Engineer: A methionine on a helix of our target, an SCP2 sterol-binding domain-containing protein from a Chloroflexota bacterium, sits among a nanobody's aromatic side chains.

The target is: MAPHRSQAHHKNKENPMPEAKEVFSEIENRIKSKPEKAAGLNATYQFDLTGESWTLKIADGAATVSPGAAQSPNTTLIASTDDWMNIATGKLNPVQAFMQQKLKVKGDMGLAMKLQGLLQ

The starting nanobody is: QVQLQESGGGLVQAGGSLRLSCAASGNIYGIVASGWYRQAPGKEREFVAGILWDGSTVYADSVKGRFTISRDNAKNTVYLQMNSLKPEDTAVYYCAVQDAPRDRSVVFKWYWGQGTQVTVSS

What surrounds that methionine?

Analyst: Target Met99 meets binder Ala33, Tyr37, Phe47 and Trp110, numbered sequentially along each chain, not by an antibody scheme. Nearby, the binder's CDR3 loop pairs with a target strand. All structures and outcomes here are computational predictions, with no experimental measurements behind them. Each step changes the best binder so far, the parent, and is compared with it.

Engineer: Binder Val106, in CDR3, grazes target Val105 and Lys106. What does Val106Lys do?

Analyst: It is disfavored by the calculation. The lysine makes the same faint contacts, while binder Phe108 loses target Lys106. Repulsion between the lysines may contribute in this parent.

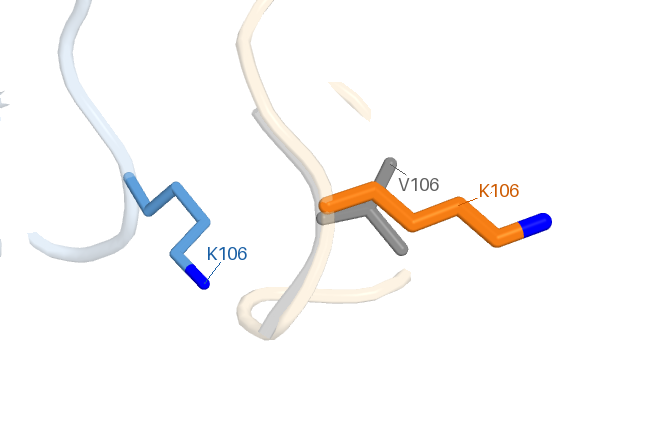
Val106Lys beside target Lys106, with the old side chain gray, the new one orange and the target blue. Dashes in these pictures mark polar contacts in a single prediction; only those that persist from model to model count as bonds in the text.

Engineer: And Ala100Arg, at a CDR3 alanine with no stable target contact?

Analyst: That is predicted to be damaging. Arginine finds no lasting partner either, and binder Phe108 loses target Phe98, perhaps through an indirect effect on the loop.

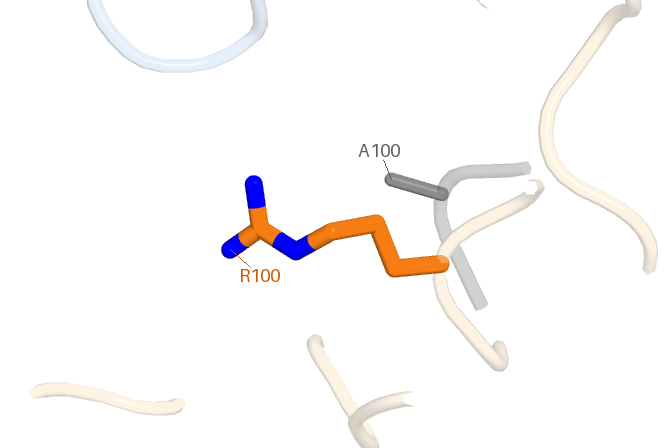
Ala100Arg, with no target residue close enough to draw.

Engineer: Gly50 in CDR2 just reaches target Met99. How does Gly50Leu fare?

Analyst: The calculation strongly disfavors it. No reliable binding arrangement emerges, so there are no contacts to read. There may be too little room for a bulky side chain.

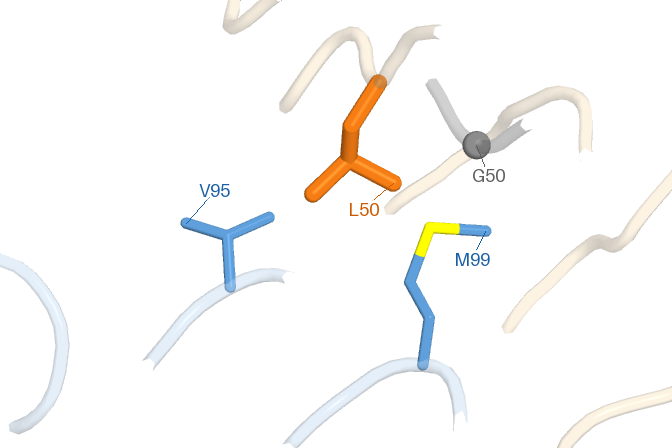
Gly50Leu with target Val95 and Met99.

Engineer: What about Val58Ser? That CDR2 valine rests against target Val95 and Gln96.

Analyst: It is predicted to be damaging. Serine only brushes those residues, and binder Phe108 loses target Phe98. A small polar group probably covers this part of the helix less well.

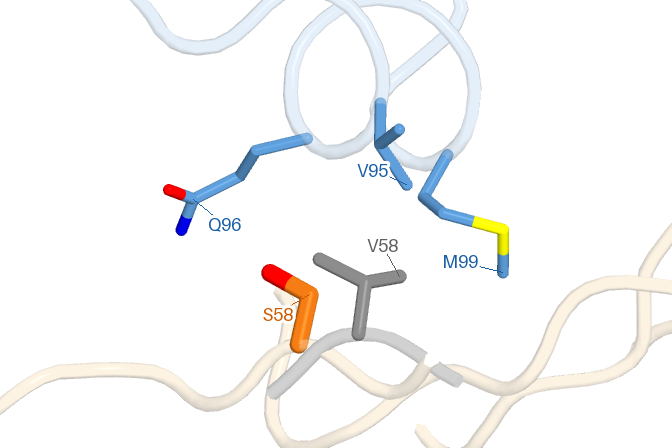
Val58Ser with target Val95, Gln96 and Met99.

Engineer: Next is Val32Tyr+Gln98Asp. Val32 in CDR1 touches target Met109, and Gln98 in CDR3 touches target Phe98.

Analyst: The pair is predicted to be tolerated, without improvement, so the parent stays. Tyrosine reaches target Met113 as well as Met109, and aspartate keeps target Phe98, which trades binder Phe108 for Trp110. The changes could be individually neutral or could cancel.

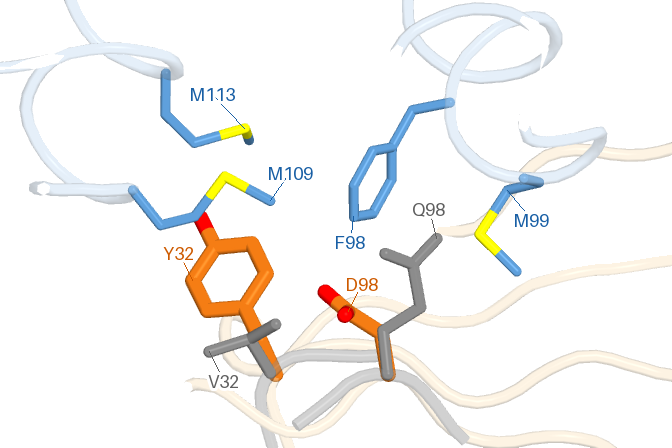
Val32Tyr+Gln98Asp with target Phe98, Met99, Met109 and Met113.

Engineer: Leu52 in CDR2 spans target Val95 and Met113. What happens with Leu52Ala?

Analyst: The calculation disfavors it. Alanine keeps target Val95 but loses Met113, though binder Val32 and Ala33 gain target Phe98. Leucine's longer nonpolar reach probably suits this patch better.

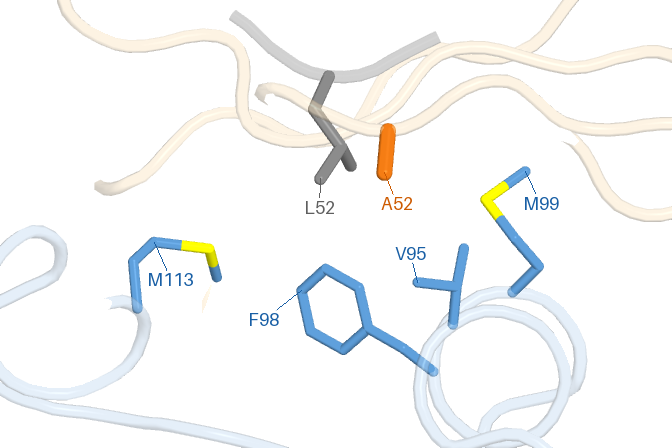
Leu52Ala with target Val95, Phe98, Met99 and Met113.

Engineer: And Tyr59His, where the CDR2 tyrosine skims target Gln96?

Analyst: It is predicted to be tolerated, about level with the parent, and is not kept. Histidine touches Gln96 just as lightly, suggesting that little depends on which ring sits here.

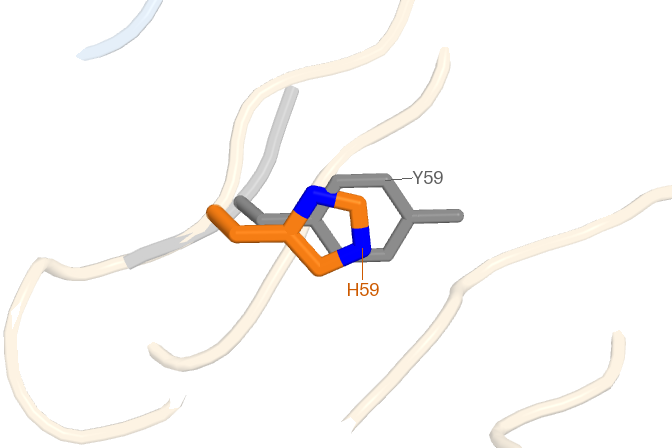
Tyr59His, with no target residue near enough to show.

Engineer: Back to binder Val106 and its light contact with target Val105 and Lys106. What of Val106Asp?

Analyst: It is predicted to be severely damaging. Aspartate only grazes target Lys106, and binder Phe108 loses target Phe98 and Lys106. Both charges are disfavored in this parent, so simple electrostatics is not enough. Valine may help hold the loop extended, a shape aspartate supports poorly.

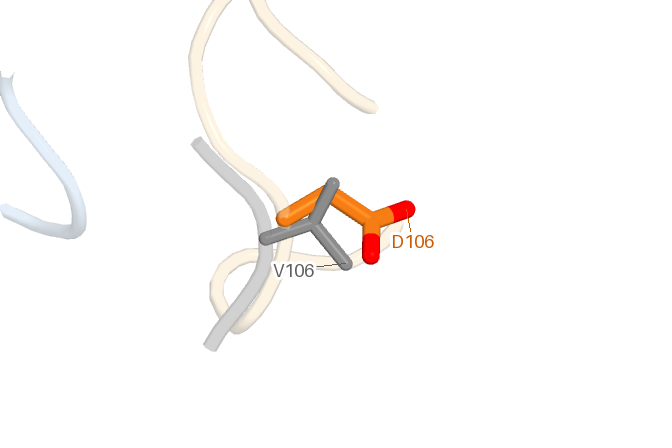
Val106Asp, with no target residue within drawing range.

Engineer: Consider Gly50Leu+Phe108Pro. Gly50 brushes target Met99. Phe108 in CDR3 lies against target Phe98, Val105, Lys106 and Met109, with a backbone hydrogen bond to Val105.

Analyst: This is strongly disfavored by the calculation. The binder shifts, and leucine meets target Val95, Phe98 and Met99. Despite new contacts elsewhere, binder Ala33 and Tyr37 lose target Met99. Proline, which has no backbone NH to donate, loses the hydrogen bond and hardly reaches target Val105. Its share of the damage is unclear, since Gly50Leu alone is strongly disfavored.

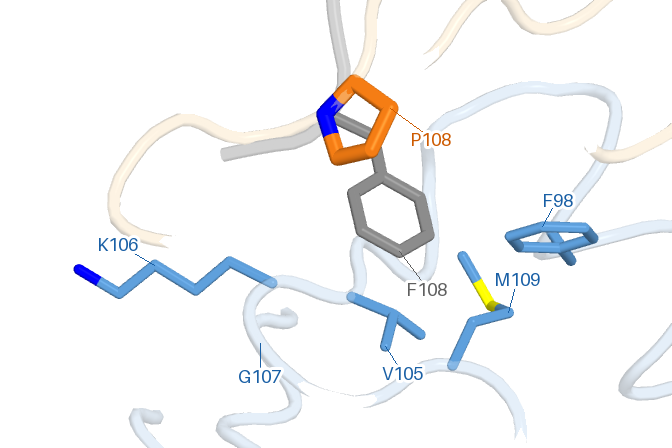
Phe108Pro with target Phe98, Val105, Lys106, Gly107 and Met109.

Engineer: Ser34 in CDR1 has a glancing contact with target Met99. What does Ser34Thr do?

Analyst: It is predicted to be advantageous and joins the parent. Threonine's contact is equally faint, so the interface doesn't explain the gain. Its branched side chain might steady the binder's own strand.

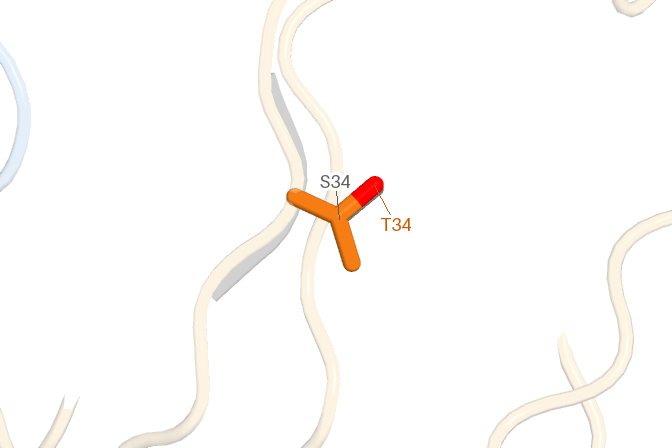
Ser34Thr, with no target residue close enough to draw.

Engineer: How about Phe108Tyr? The phenylalanine contacts target Phe98, Val105, Lys106 and Met109, and pairs with the Val105 backbone.

Analyst: The calculation disfavors it. Tyrosine keeps the pairing and target Met109, and adds a hydrogen bond to the backbone of target Gly107. However, its other packing fades, and binder Leu52 loses target Met113. The new bond apparently fails to repay those losses.

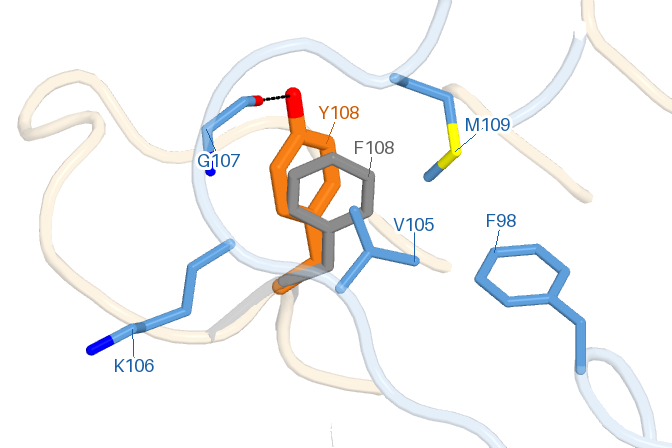
Phe108Tyr with target Phe98, Val105, Lys106, Gly107 and Met109.

Engineer: Binder Gln98 leans on target Phe98 and, in this parent, hydrogen-bonds to its backbone. What about Gln98Asn?

Analyst: It is favored by the calculation and carried forward. Asparagine keeps the packing without that bond. Target Phe98 gains binder Val32 and Trp110 while losing Phe108, and binder Tyr37 gains a hydrogen bond to target Gln101. The shorter amide may let its neighbors settle closer.

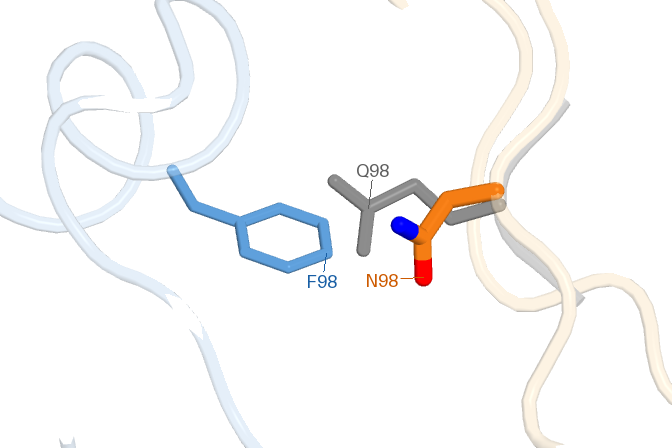
Gln98Asn with target Phe98.

Engineer: Now Val106Lys+Phe108Tyr. Here the valine grazes target Lys106, while the phenylalanine touches target Val105, Lys106, Gly107 and Met109 and retains its backbone pairing.

Analyst: Together they are predicted to be advantageous, and both enter the parent. Tyrosine bonds to the backbone of target Gly107 while keeping the pairing and its packing against Val105, Lys106 and Met109. Lysine only skims target Val105 and Lys106. Binder Trp112 gains target Gln101, though binder Val32, Val58 and Arg104 lose packing with target Phe98, Val95 and Asp108, respectively.

Each change alone is disfavored in an earlier parent. Lysine, the intervening Asn98, or both may let tyrosine bond without giving up so much packing, but no variant separates these possibilities.

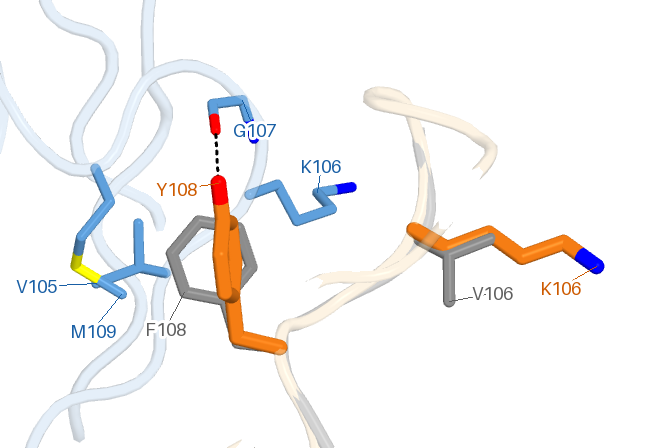
Val106Lys+Phe108Tyr with target Val105, Lys106, Gly107 and Met109.

Engineer: What of Trp53Met+Asn98Leu? Trp53 in CDR2 covers target Met109, Gly110 and Met113, and Asn98 touches target Phe98.

Analyst: That pair is predicted to be damaging. Methionine misses target Gly110, while leucine keeps target Phe98. Other contacts reshuffle: binder Leu52 gains target Phe98 and Met113, for instance, but binder Ala33 loses target Met99 and Trp112 loses target Gln101. Removing either the broad ring or the small amide could be responsible.

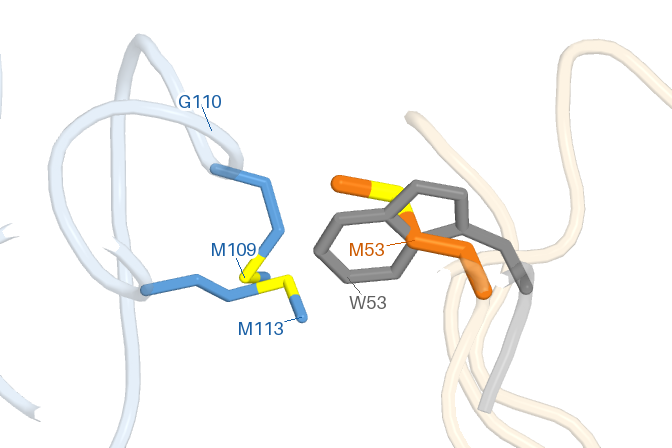
Trp53Met with target Met109, Gly110 and Met113.

Engineer: Trp110 in CDR3 lies across target Phe98, Met99 and Gln101. How does Trp110Arg fare?

Analyst: The calculation strongly disfavors it. Arginine hydrogen-bonds to the backbone of target Met99 and keeps Gln101, but gives up the packing against Phe98 and Met99. Binder Tyr37 and Trp112 also lose target Gln101. Gains elsewhere apparently cannot replace a large ring over this nonpolar surface.

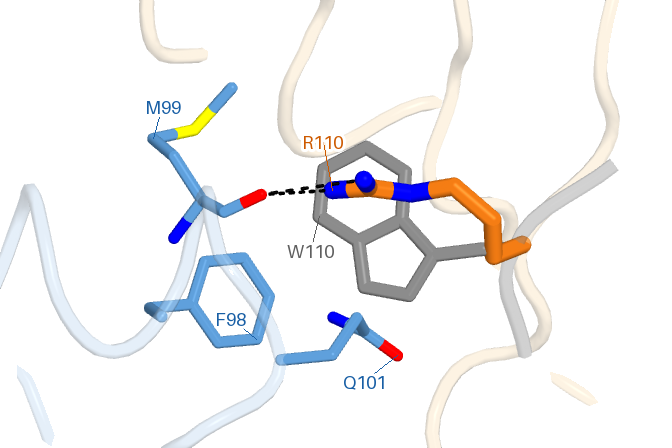
Trp110Arg with target Phe98, Met99 and Gln101.

Engineer: And Gly50Lys, at the glycine that just reaches target Met99?

Analyst: It is predicted to be severely damaging, and no dependable placement of the binder results. Since leucine alone behaves similarly, crowding is a likelier cause than charge.

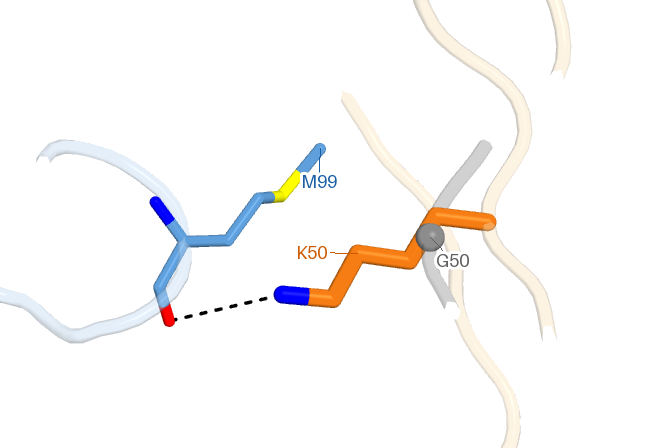
Gly50Lys with target Met99.

Engineer: Ser105 in CDR3 brushes target Lys106. What does Ser105Gln do?

Analyst: It is predicted to be tolerated, with no clear gain, so the parent stands. Glutamine's contact is just as marginal, suggesting that the extra length finds nothing to engage.

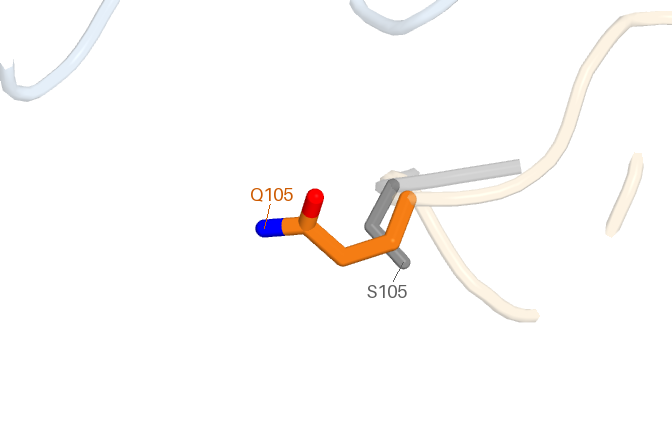
Ser105Gln, with no target residue near enough to show.

Engineer: Which design is best overall?

Analyst: The one carrying Ser34Thr+Gln98Asn+Val106Lys+Phe108Tyr. The calculation strongly favors it over the start, and its interface is confidently predicted.

Its sequence is: QVQLQESGGGLVQAGGSLRLSCAASGNIYGIVATGWYRQAPGKEREFVAGILWDGSTVYADSVKGRFTISRDNAKNTVYLQMNSLKPEDTAVYYCAVNDAPRDRSKVYKWYWGQGTQVTVSS

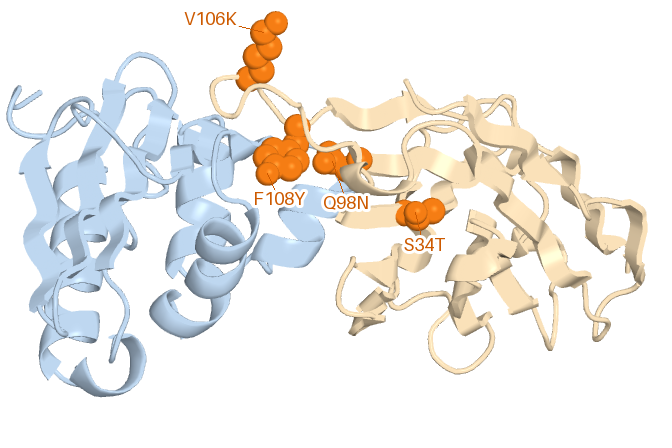
The final complex, with the target pale blue, the binder pale orange and side chains that differ from the start as orange spheres.

Engineer: So what does this target want from a binder?

Analyst: The predictions favor aromatic cover around target Phe98 and Met99, supplied by binder Trp110 and the framework residues Tyr37 and Phe47, though the latter two are never varied. In CDR2 they favor nonpolar Leu52 and Val58 beside target Val95 and Gln96, with binder Trp53 over target Met109, Gly110 and Met113.

At binder position 108, they favor an aromatic residue whose backbone pairs with target Val105. Tyrosine is preferred there only in the design that also carries binder Lys106 and Asn98. Conservative changes, to threonine at binder position 34 and asparagine at 98, are each favored in their own step.

The predictions disfavor bulk at binder Gly50, smaller replacements for Leu52 or Val58, aspartate at 106 and arginine at 100 or 110. They also caution against trading broad nonpolar contact for a new hydrogen bond.